The target was an ABC transporter domain-containing protein from Bacteroidales.

Target sequence: MIKMENISYGYNPKLPIFNNISLEIGNGIYGLLGENGVGKTTLMHLFCGLLFPWKGECSIDGMNPAKREPAVLSHYFFLPEEMQMPSESISAFATRHSAFYPHFNHKEFEQNLEELKIDRKQKLSAISYGQQKKAMLAYAFALHTPLLILDEPTNGLDITSRQALKRIISRSIDDDSTLLISTHQAHDFEKLLDHLIILGESEVLLNRSLDEISQRLLFARTDSLPENSIYSEQELPGYFSVLPNEEEEENTPDIELLYKAMLQVPEKIKSMFK

Starting minibinder sequence: MTLKQQLKNAEQKLKNLEEGPGELQFLMDPNYTKKQAKEDQKKLKKSKQYKELKKIIKKLKKEIDKQ

Computed backbone of the complex, before any changes:
Amino acid sequence: MIKMENISYGYNPKLPIFNNISLEIGNGIYGLLGENGVGKTTLMHLFCGLLFPWKGECSIDGMNPAKREPAVLSHYFFLPEEMQMPSESISAFATRHSAFYPHFNHKEFEQNLEELKIDRKQKLSAISYGQQKKAMLAYAFALHTPLLILDEPTNGLDITSRQALKRIISRSIDDDSTLLISTHQAHDFEKLLDHLIILGESEVLLNRSLDEISQRLLFARTDSLPENSIYSEQELPGYFSVLPNEEEEENTPDIELLYKAMLQVPEKIKSMFK
Amino acid sequence: MTLKQQLKNAEQKLKNLEEGPGELQFLMDPNYTKKQAKEDQKKLKKSKQYKELKKIIKKLKKEIDKQ
Repeated sequence: MIKMENISYGYNPKLPIFNNISLEIGNGIYGLLGENGVGKTTLMHLFCGLLFPWKGECSIDGMNPAKREPAVLSHYFFLPEEMQMPSESISAFATRHSAFYPHFNHKEFEQNLEELKIDRKQKLSAISYGQQKKAMLAYAFALHTPLLILDEPTNGLDITSRQALKRIISRSIDDDSTLLISTHQAHDFEKLLDHLIILGESEVLLNRSLDEISQRLLFARTDSLPENSIYSEQELPGYFSVLPNEEEEENTPDIELLYKAMLQVPEKIKSMFK
Repeated sequence: MTLKQQLKNAEQKLKNLEEGPGELQFLMDPNYTKKQAKEDQKKLKKSKQYKELKKIIKKLKKEIDKQ
């Protein structure tokens, strides 16, 4: 889906954000994790051709988004974290803008609005920021673009709206499409992600499927600190640890624990995938 | 749905398509310019998607003229 090859970019030539990074994103549901300010939004803008790299190339299904041809621009949709909204109804907005997207499903759009409890007749500029985000999520998933990129989509949503979003994701995304979700709140992705990308300062720390992660790492709760622990947190009671999965035990990765481990002991974690 | 209504719907879709995706692009990129929006619209008007919709409109007008 996305190929990024030897990309260098920065806001200031003296302060590069990325230096010769490469990244591939296939089909499925991808989580992009990183601290605020490490360059998650910059990376997504490079994918979308909104920023122009100093070096390297980026493509979406072999198309260069920086050329801004209609074929590539209609192949993806990017929903930013913060948005300014026009003074038109949600229905009017969708009718006007969906003409560009060949796979827009009006019935699904209405269903998504209903699940998110958004009235399609309300003016986008006259509703709260949280309601605007829900309306735009309802629209985004109804577009059925091969690539959908969401920047902090759960930030500012209440718990019932996050649950509704998970249901919408589950029914809308198939094996032939890509959903990329940026967040710093990994716990919302339980049982949704196929693949995890961890972004660190100036580098991609991890880009692996959850299946591959579970084959190499074991996430275990124990009463005492394991001797073979790569990373551990003390819980009440006991410990929650990242271990080598040398016995090939079945387990489910804990994304939050892995993320913390990656921030604290990145070279230890990375060595498990070599 | 009548042929006249089909034509009206297609003409409205063409007008909406001509406005392009530019409004969301302005929200996402503070450096997106009116010059770039005009260039994007020119590329859209040369696209297969746009040309196919214009062919549909032309065909509908012909069918209505036969009535």

All structures and binding outcomes here were computed from models of the complex, not measured.

## Mutant 1: N16V and D40N

N16, in the binder's first helix, rested against target R96, while D40, in the second, formed a salt bridge with target R68. Together, N16V and D40N were predicted to weaken binding greatly, and the starting sequence remained the working design. The mutant could not be placed reliably on the target. Removing the charge that paired with the arginine was a plausible cause, although valine is also a poor helix former.

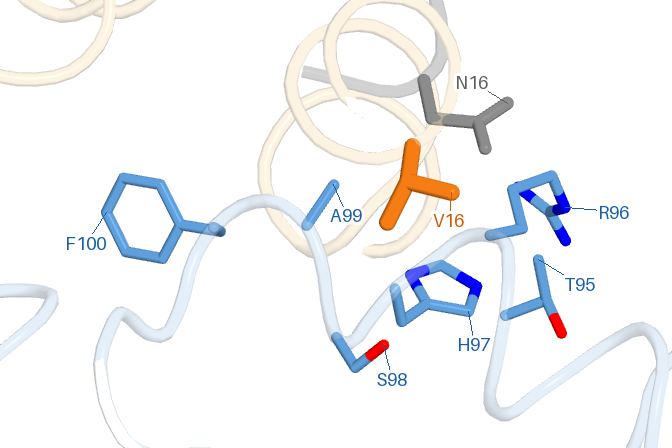
N16V laid onto the earlier design's pose near target R96 and A99, with the old side chain gray, the new one orange and target residues blue. The close-ups each come from a single predicted structure, whose polar contacts are dashed; the discussion ignores those that don't recur across predictions.

## Mutant 2: P21L and K43H

P21L replaced a first-helix proline that lay against target F100. K43H replaced a second-helix lysine that touched target P70 and hydrogen-bonded to the backbone of target K67. The modelled interface improved, and this mutant became the working design.

L21 kept the contact with target F100, and H43 settled against target R68. Elsewhere, binder Q25 gained a hydrogen bond to that arginine, while binder L24, M28 and L44 lost contact with target F93, P80 and F100, respectively. Leucine may have made the helix more regular while still suiting an aromatic neighbor, but its effect could not be separated from that of the histidine.

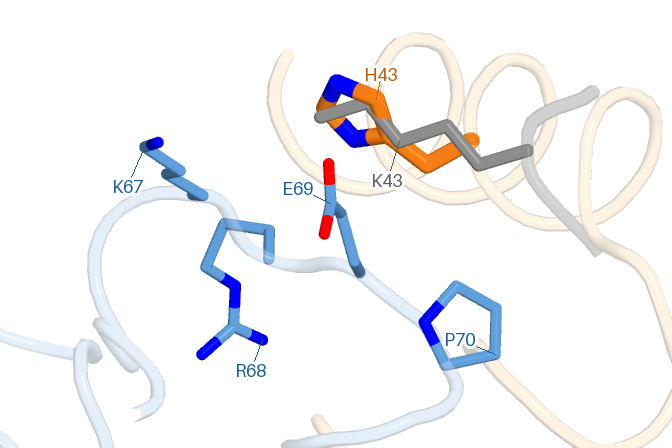
K43H beside target K67, R68 and P70.

## Mutant 3: L17M and Q36A

L17M altered a first-helix leucine nestled against target A99 and F100, and Q36A shortened a second-helix glutamine that only grazed target L50. The result was a much poorer predicted binder and was set aside. No dependable binding arrangement emerged. Since Q36 made so little contact, the likelier explanation was that flexible methionine fitted the nonpolar patch less well than leucine.

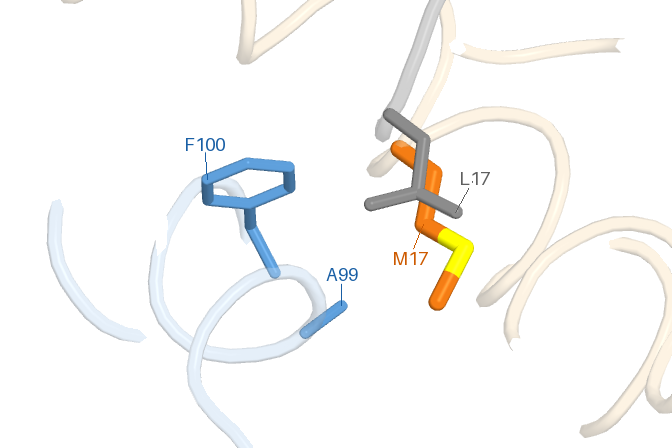
L17M beside target A99 and F100.

## Mutant 4: E23Y and L24M

E23Y and L24M changed neighbors in the first helix. E23 had formed a salt bridge with target R96 and a hydrogen bond with target H97, despite lying near the like charge of target E88. L24 had touched target H97 and Y101. The pair was computed to be highly unfavorable and was not kept.

Y23 reached target P86, F93 and H97 and hydrogen-bonded to the backbone of target Q84, while M24 met target F93 and H97. However, the salt bridge was gone, and binder K13 and Q49 both lost hold of target A99. The new contacts apparently did not repay these losses.

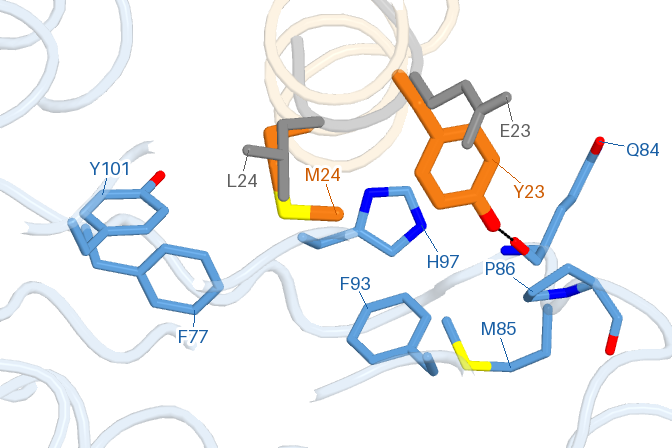
E23Y and L24M among target Q84, P86, F93, H97 and Y101.

## Mutant 5: M28F and Q49L

M28, in the first helix, lay against target F77 and F78 and made a backbone hydrogen bond to target H45. Q49, in the third, hydrogen-bonded to the backbone of target A99. With M28F and Q49L, the modelled interface deteriorated sharply, so the working design stood.

F28 contacted target F77, P80, M83 and M136, whereas L49 scarcely reached target F100. Binder L27 shifted from target M83 to P86, and binder E23 lost its hydrogen bond to target H97. The bulky ring may have displaced the first helix, with the lost bond at position 49 perhaps adding to the cost.

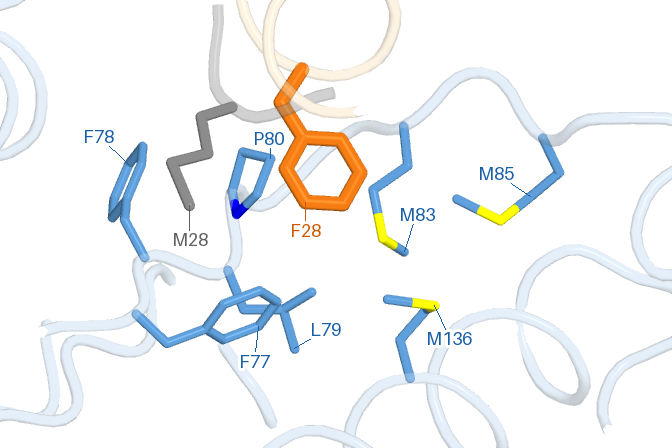
M28F among target F77, P80, M83 and M136.

## Mutant 6: D40N and L44F

D40N neutralized the salt-bridge partner of target R68, and L44F enlarged a second-helix residue touching target P70. The combination was predicted to be strongly deleterious and was discarded. Its position on the target was uncertain. Both mutants carrying D40N had now fared badly, which suggested a need for the charge, though crowding by phenylalanine could also have contributed here.

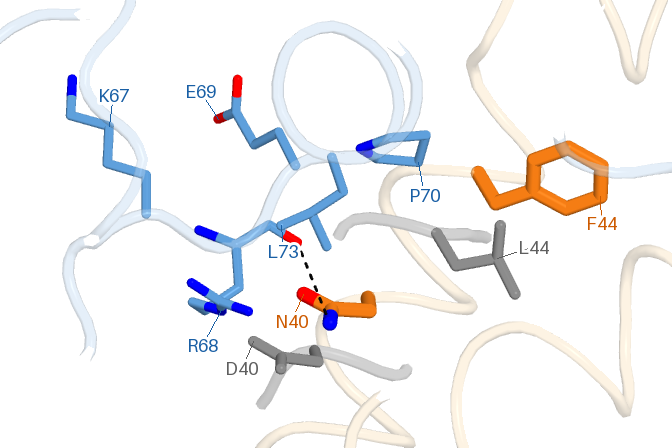
D40N and L44F near target R68, P70 and L73.

## Mutant 7: L24Q and S47G

L24Q put a polar amide where leucine had met target H97 and Y101. S47G removed a loop side chain resting on target P70. These mutations were predicted to weaken binding and were not carried forward.

Q24 kept both neighbors, added target F77 and hydrogen-bonded to target Y101 and Y139, while G47 made only a glancing contact with target P70. Burying an amide strips it of water, a cost that new hydrogen bonds do not always recover. Glycine may also have loosened the loop.

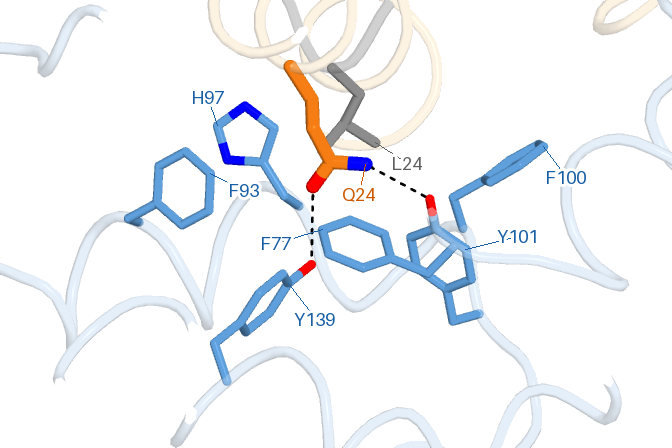
L24Q among target F77, H97, Y101 and Y139.

## Mutant 8: H43D and Q49E

H43 leaned on target R68, and Q49 bonded to the backbone of target A99. Making both acidic, through H43D and Q49E, gave a far poorer predicted binder, which was dropped. The model offered no trustworthy contacts to inspect. Glutamate cannot donate a hydrogen bond to a backbone carbonyl as glutamine can, and aspartate might have been repelled by nearby target E69.

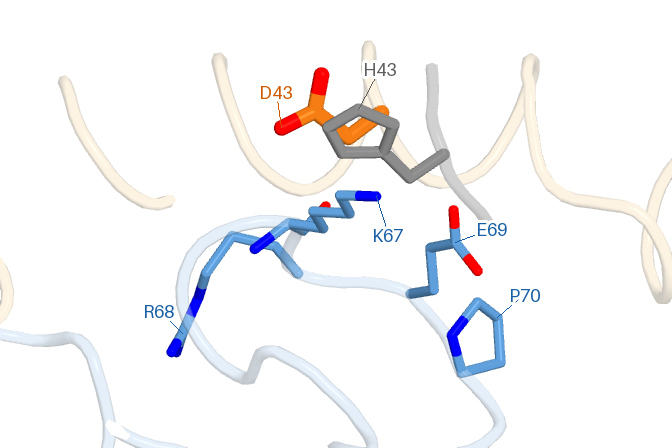
H43D beside target K67, R68, E69 and P70.

## Mutant 9: G20E and Y32H

G20E added a charged side chain where the first helix just brushed target H97. Y32H changed a loop residue in marginal contact with target L50 and R68. The changes were computed to be very unfavorable, and neither was retained. The complex had no well-defined arrangement, and the sparse original contacts did not explain so large an effect. One possibility was that position 20 had little room for a side chain.

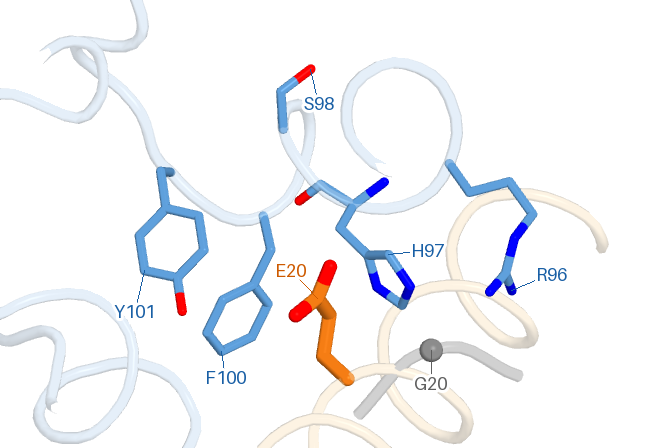
G20E near target R96, H97 and F100.

## Mutant 10: N16Y and E23N

N16 touched target R96 and hydrogen-bonded to the backbone of target T95, while E23 engaged target R96 and H97. On introduction of N16Y and E23N, the modelled interface deteriorated markedly, leaving the working design unchanged.

Y16 lay against target T95 and R96 without the hydrogen bond, and N23 only skimmed target L73 and F100. Binder Q49 also lost its bond to target A99. As in mutant 4, loss of the glutamate's charge pairing was a likely contributor.

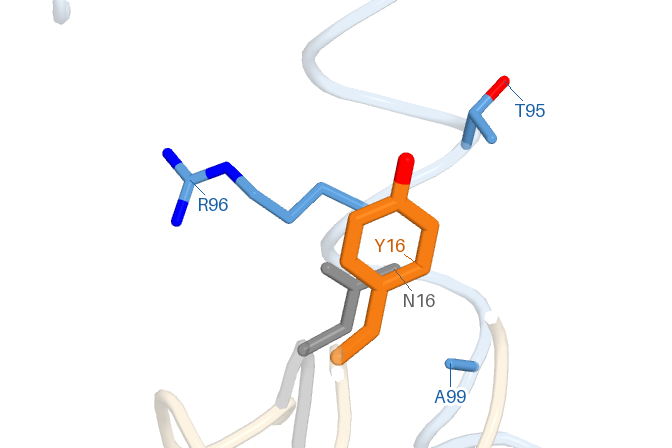
N16Y beside target T95, R96 and A99.

## Mutant 11: E23Y and Y32S

E23Y again replaced the partner of target R96 and H97, this time alongside Y32S, at the loop position bordering target L50 and R68. Binding was predicted to weaken severely, and the mutant was set aside. It could not be positioned with confidence. Every replacement of E23 had accompanied a large decline, strengthening the case for glutamate, although none had been tested alone.

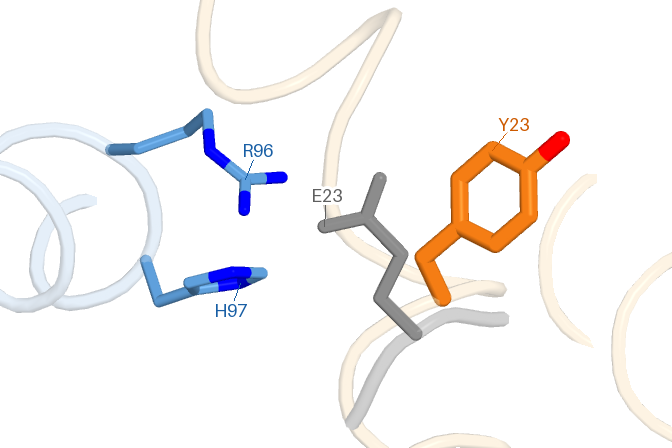
E23Y beside target R96 and H97.

## Mutant 12: N16D and Q49M

N16D and Q49M replaced two amides that hydrogen-bonded to the target backbone, at T95 and A99 respectively. The pair was predicted to be beneficial, and both mutations entered the working design.

Neither hydrogen bond survived. D16 stayed against target R96, and M49 lay across target P70 and F100. Aspartate may have complemented the arginine's positive charge, although no salt bridge appeared. Methionine, being long and unbranched, seemed to reach a nonpolar surface that leucine had hardly touched in mutant 5. Either mutation could have supplied the gain.

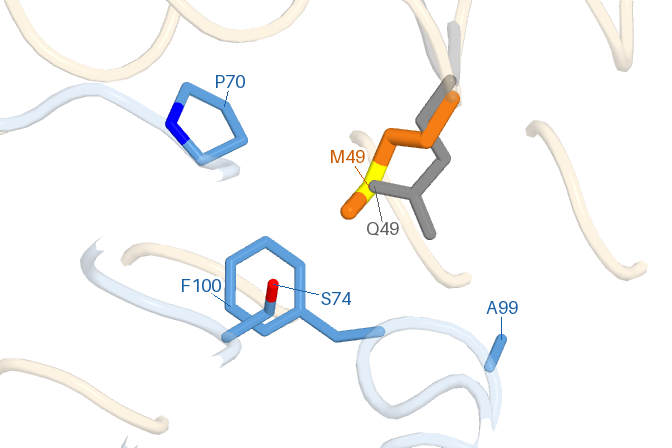
Q49M among target P70, S74, A99 and F100.

## Mutant 13: Q25T and M49E

Q25T shortened a first-helix residue hydrogen-bonded to target R68, and M49E placed a charge where methionine had met target P70 and F100. This mutant was computed to be much less favorable and was not adopted.

T25 preserved the hydrogen bond, but E49 retained only a faint contact with target P70. A carboxylate probably suited this nonpolar patch poorly, consistent with mutant 8. Threonine's branching close to the backbone may also have strained the helix.

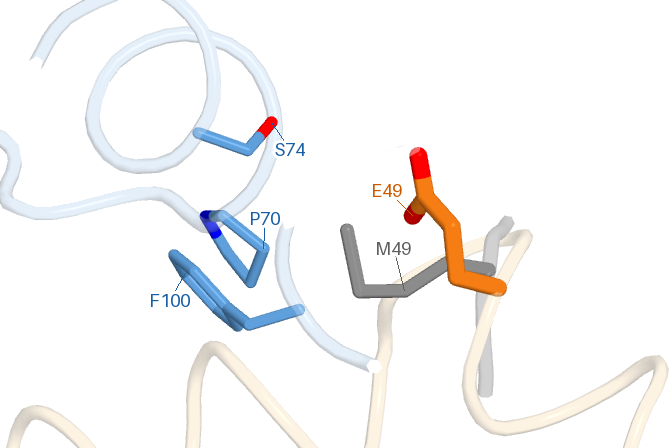
M49E near target P70, S74 and F100.

## Mutant 14: L21F and H43K

L21F enlarged the residue against target F100, while H43K restored the original lysine in place of the histidine on target R68. The outcome was a poorer predicted binder, so L21 and H43 stayed.

F21 touched target L73 as well as F100, and K43 regained the bond to the backbone of target K67. Binder L24, L27 and L44 also picked up contacts. These gains did not explain the decline, though giving up the histidine's contact with target R68 may have mattered.

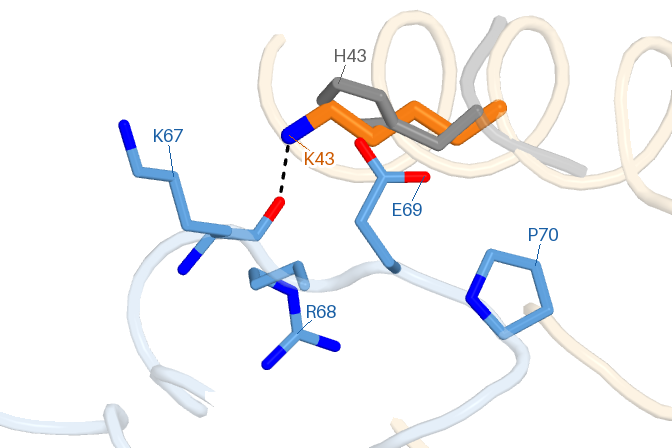
H43K beside target K67, R68 and P70.

## Mutant 15: T33S and L53A

T33S, in a loop, and L53A, in the third helix, trimmed residues that had no persistent contact with the target. They were predicted to strengthen binding and joined the working design. Neither new residue made steady contact either, so the interface offered no direct explanation. An effect on the binder's own shape or flexibility was possible.

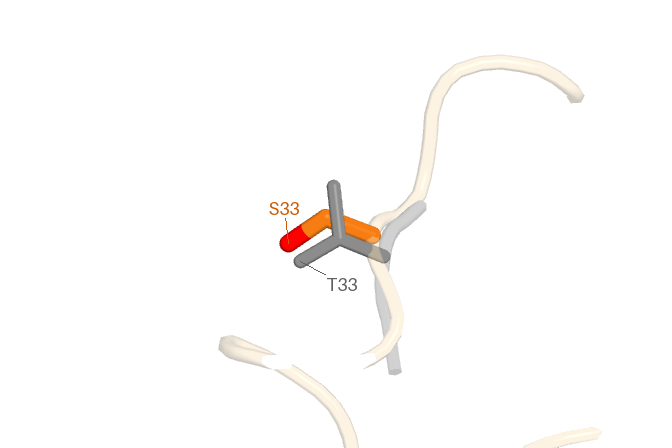
T33S, with no target residue close enough to be drawn.

## Mutant 16: L24M and D40Q

L24 now sat among target H97, F100 and Y101, and D40 still paired with target R68. The mutations L24M and D40Q were predicted to be highly deleterious and were rejected. No reliable complex was obtained. Glutamine, like asparagine earlier, lacked the charge for the salt bridge, but L24M had also appeared in an unfavorable mutant, so either could have been responsible.

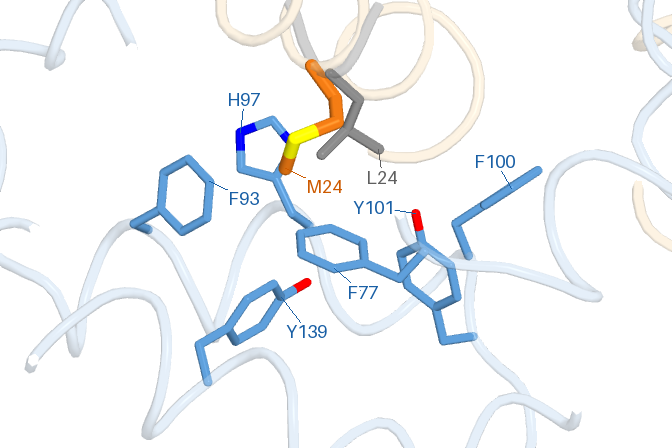
L24M among target F77, H97, F100 and Y101.

## Mutant 17: K13G and L44I

K13G removed a first-helix side chain lying against target A99, and L44I moved the branch point of a residue touching target P70. The modelled interface deteriorated greatly, and the working design was kept. The mutant's placement was too uncertain to assign contacts. Glycine and isoleucine both favor helices less than the residues they replaced, so the cost may have involved folding as well as fit.

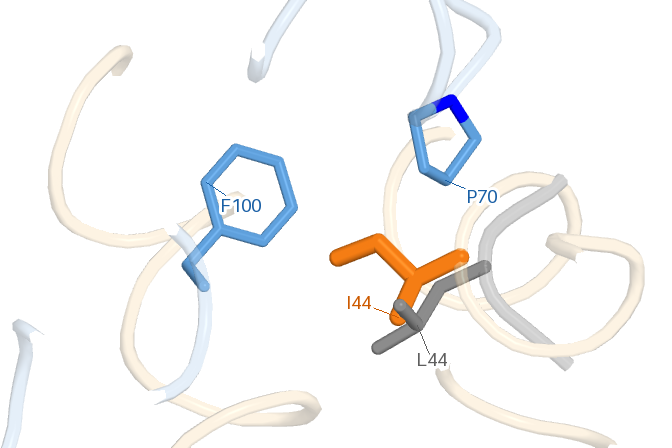
L44I laid onto the earlier design's pose near target P70 and F100.

## The final design and the target's preferences

Mutant 15 was the best design overall, carrying N16D, P21L, T33S, K43H, Q49M and L53A. It was a far better predicted binder than the starting sequence, and its interface was modelled with confidence.

Final sequence: MTLKQQLKNAEQKLKDLEEGLGELQFLMDPNYSKKQAKEDQKHLKKSKMYKEAKKIIKKLKKEIDKQ

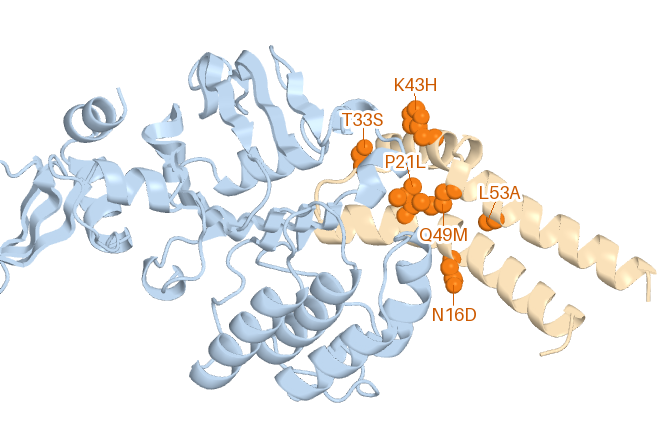
The whole final complex, with the target pale blue, the binder pale orange and side chains that differ from the start as orange spheres.

The predictions favored acidic side chains opposite two target arginines. Binder E23 paired with target R96 and bonded to target H97, with binder D16 also against that arginine. Binder D40 paired with target R68, supported by binder Q25 and H43.

They also favored aliphatic side chains on the target's aromatic and nonpolar surface. Binder L17, L21, L24 and M49 gathered around target F100, binder M28 covered target F77 and F78, and binder L27 met target M83. Binder L44 and S47 rested on target P70, and binder K13 on target A99.

Because mutations came in pairs, the changes to avoid were inferences. The best supported were removing the charge at binder position 23 or 40, placing glutamate at 49, and replacing leucine at 24. Mutants with phenylalanine at 21, 28 or 44, or glycine at 13 or 47, were also disfavored. Added contacts alone did not ensure a better predicted binder, and every improvement preserved both salt bridges.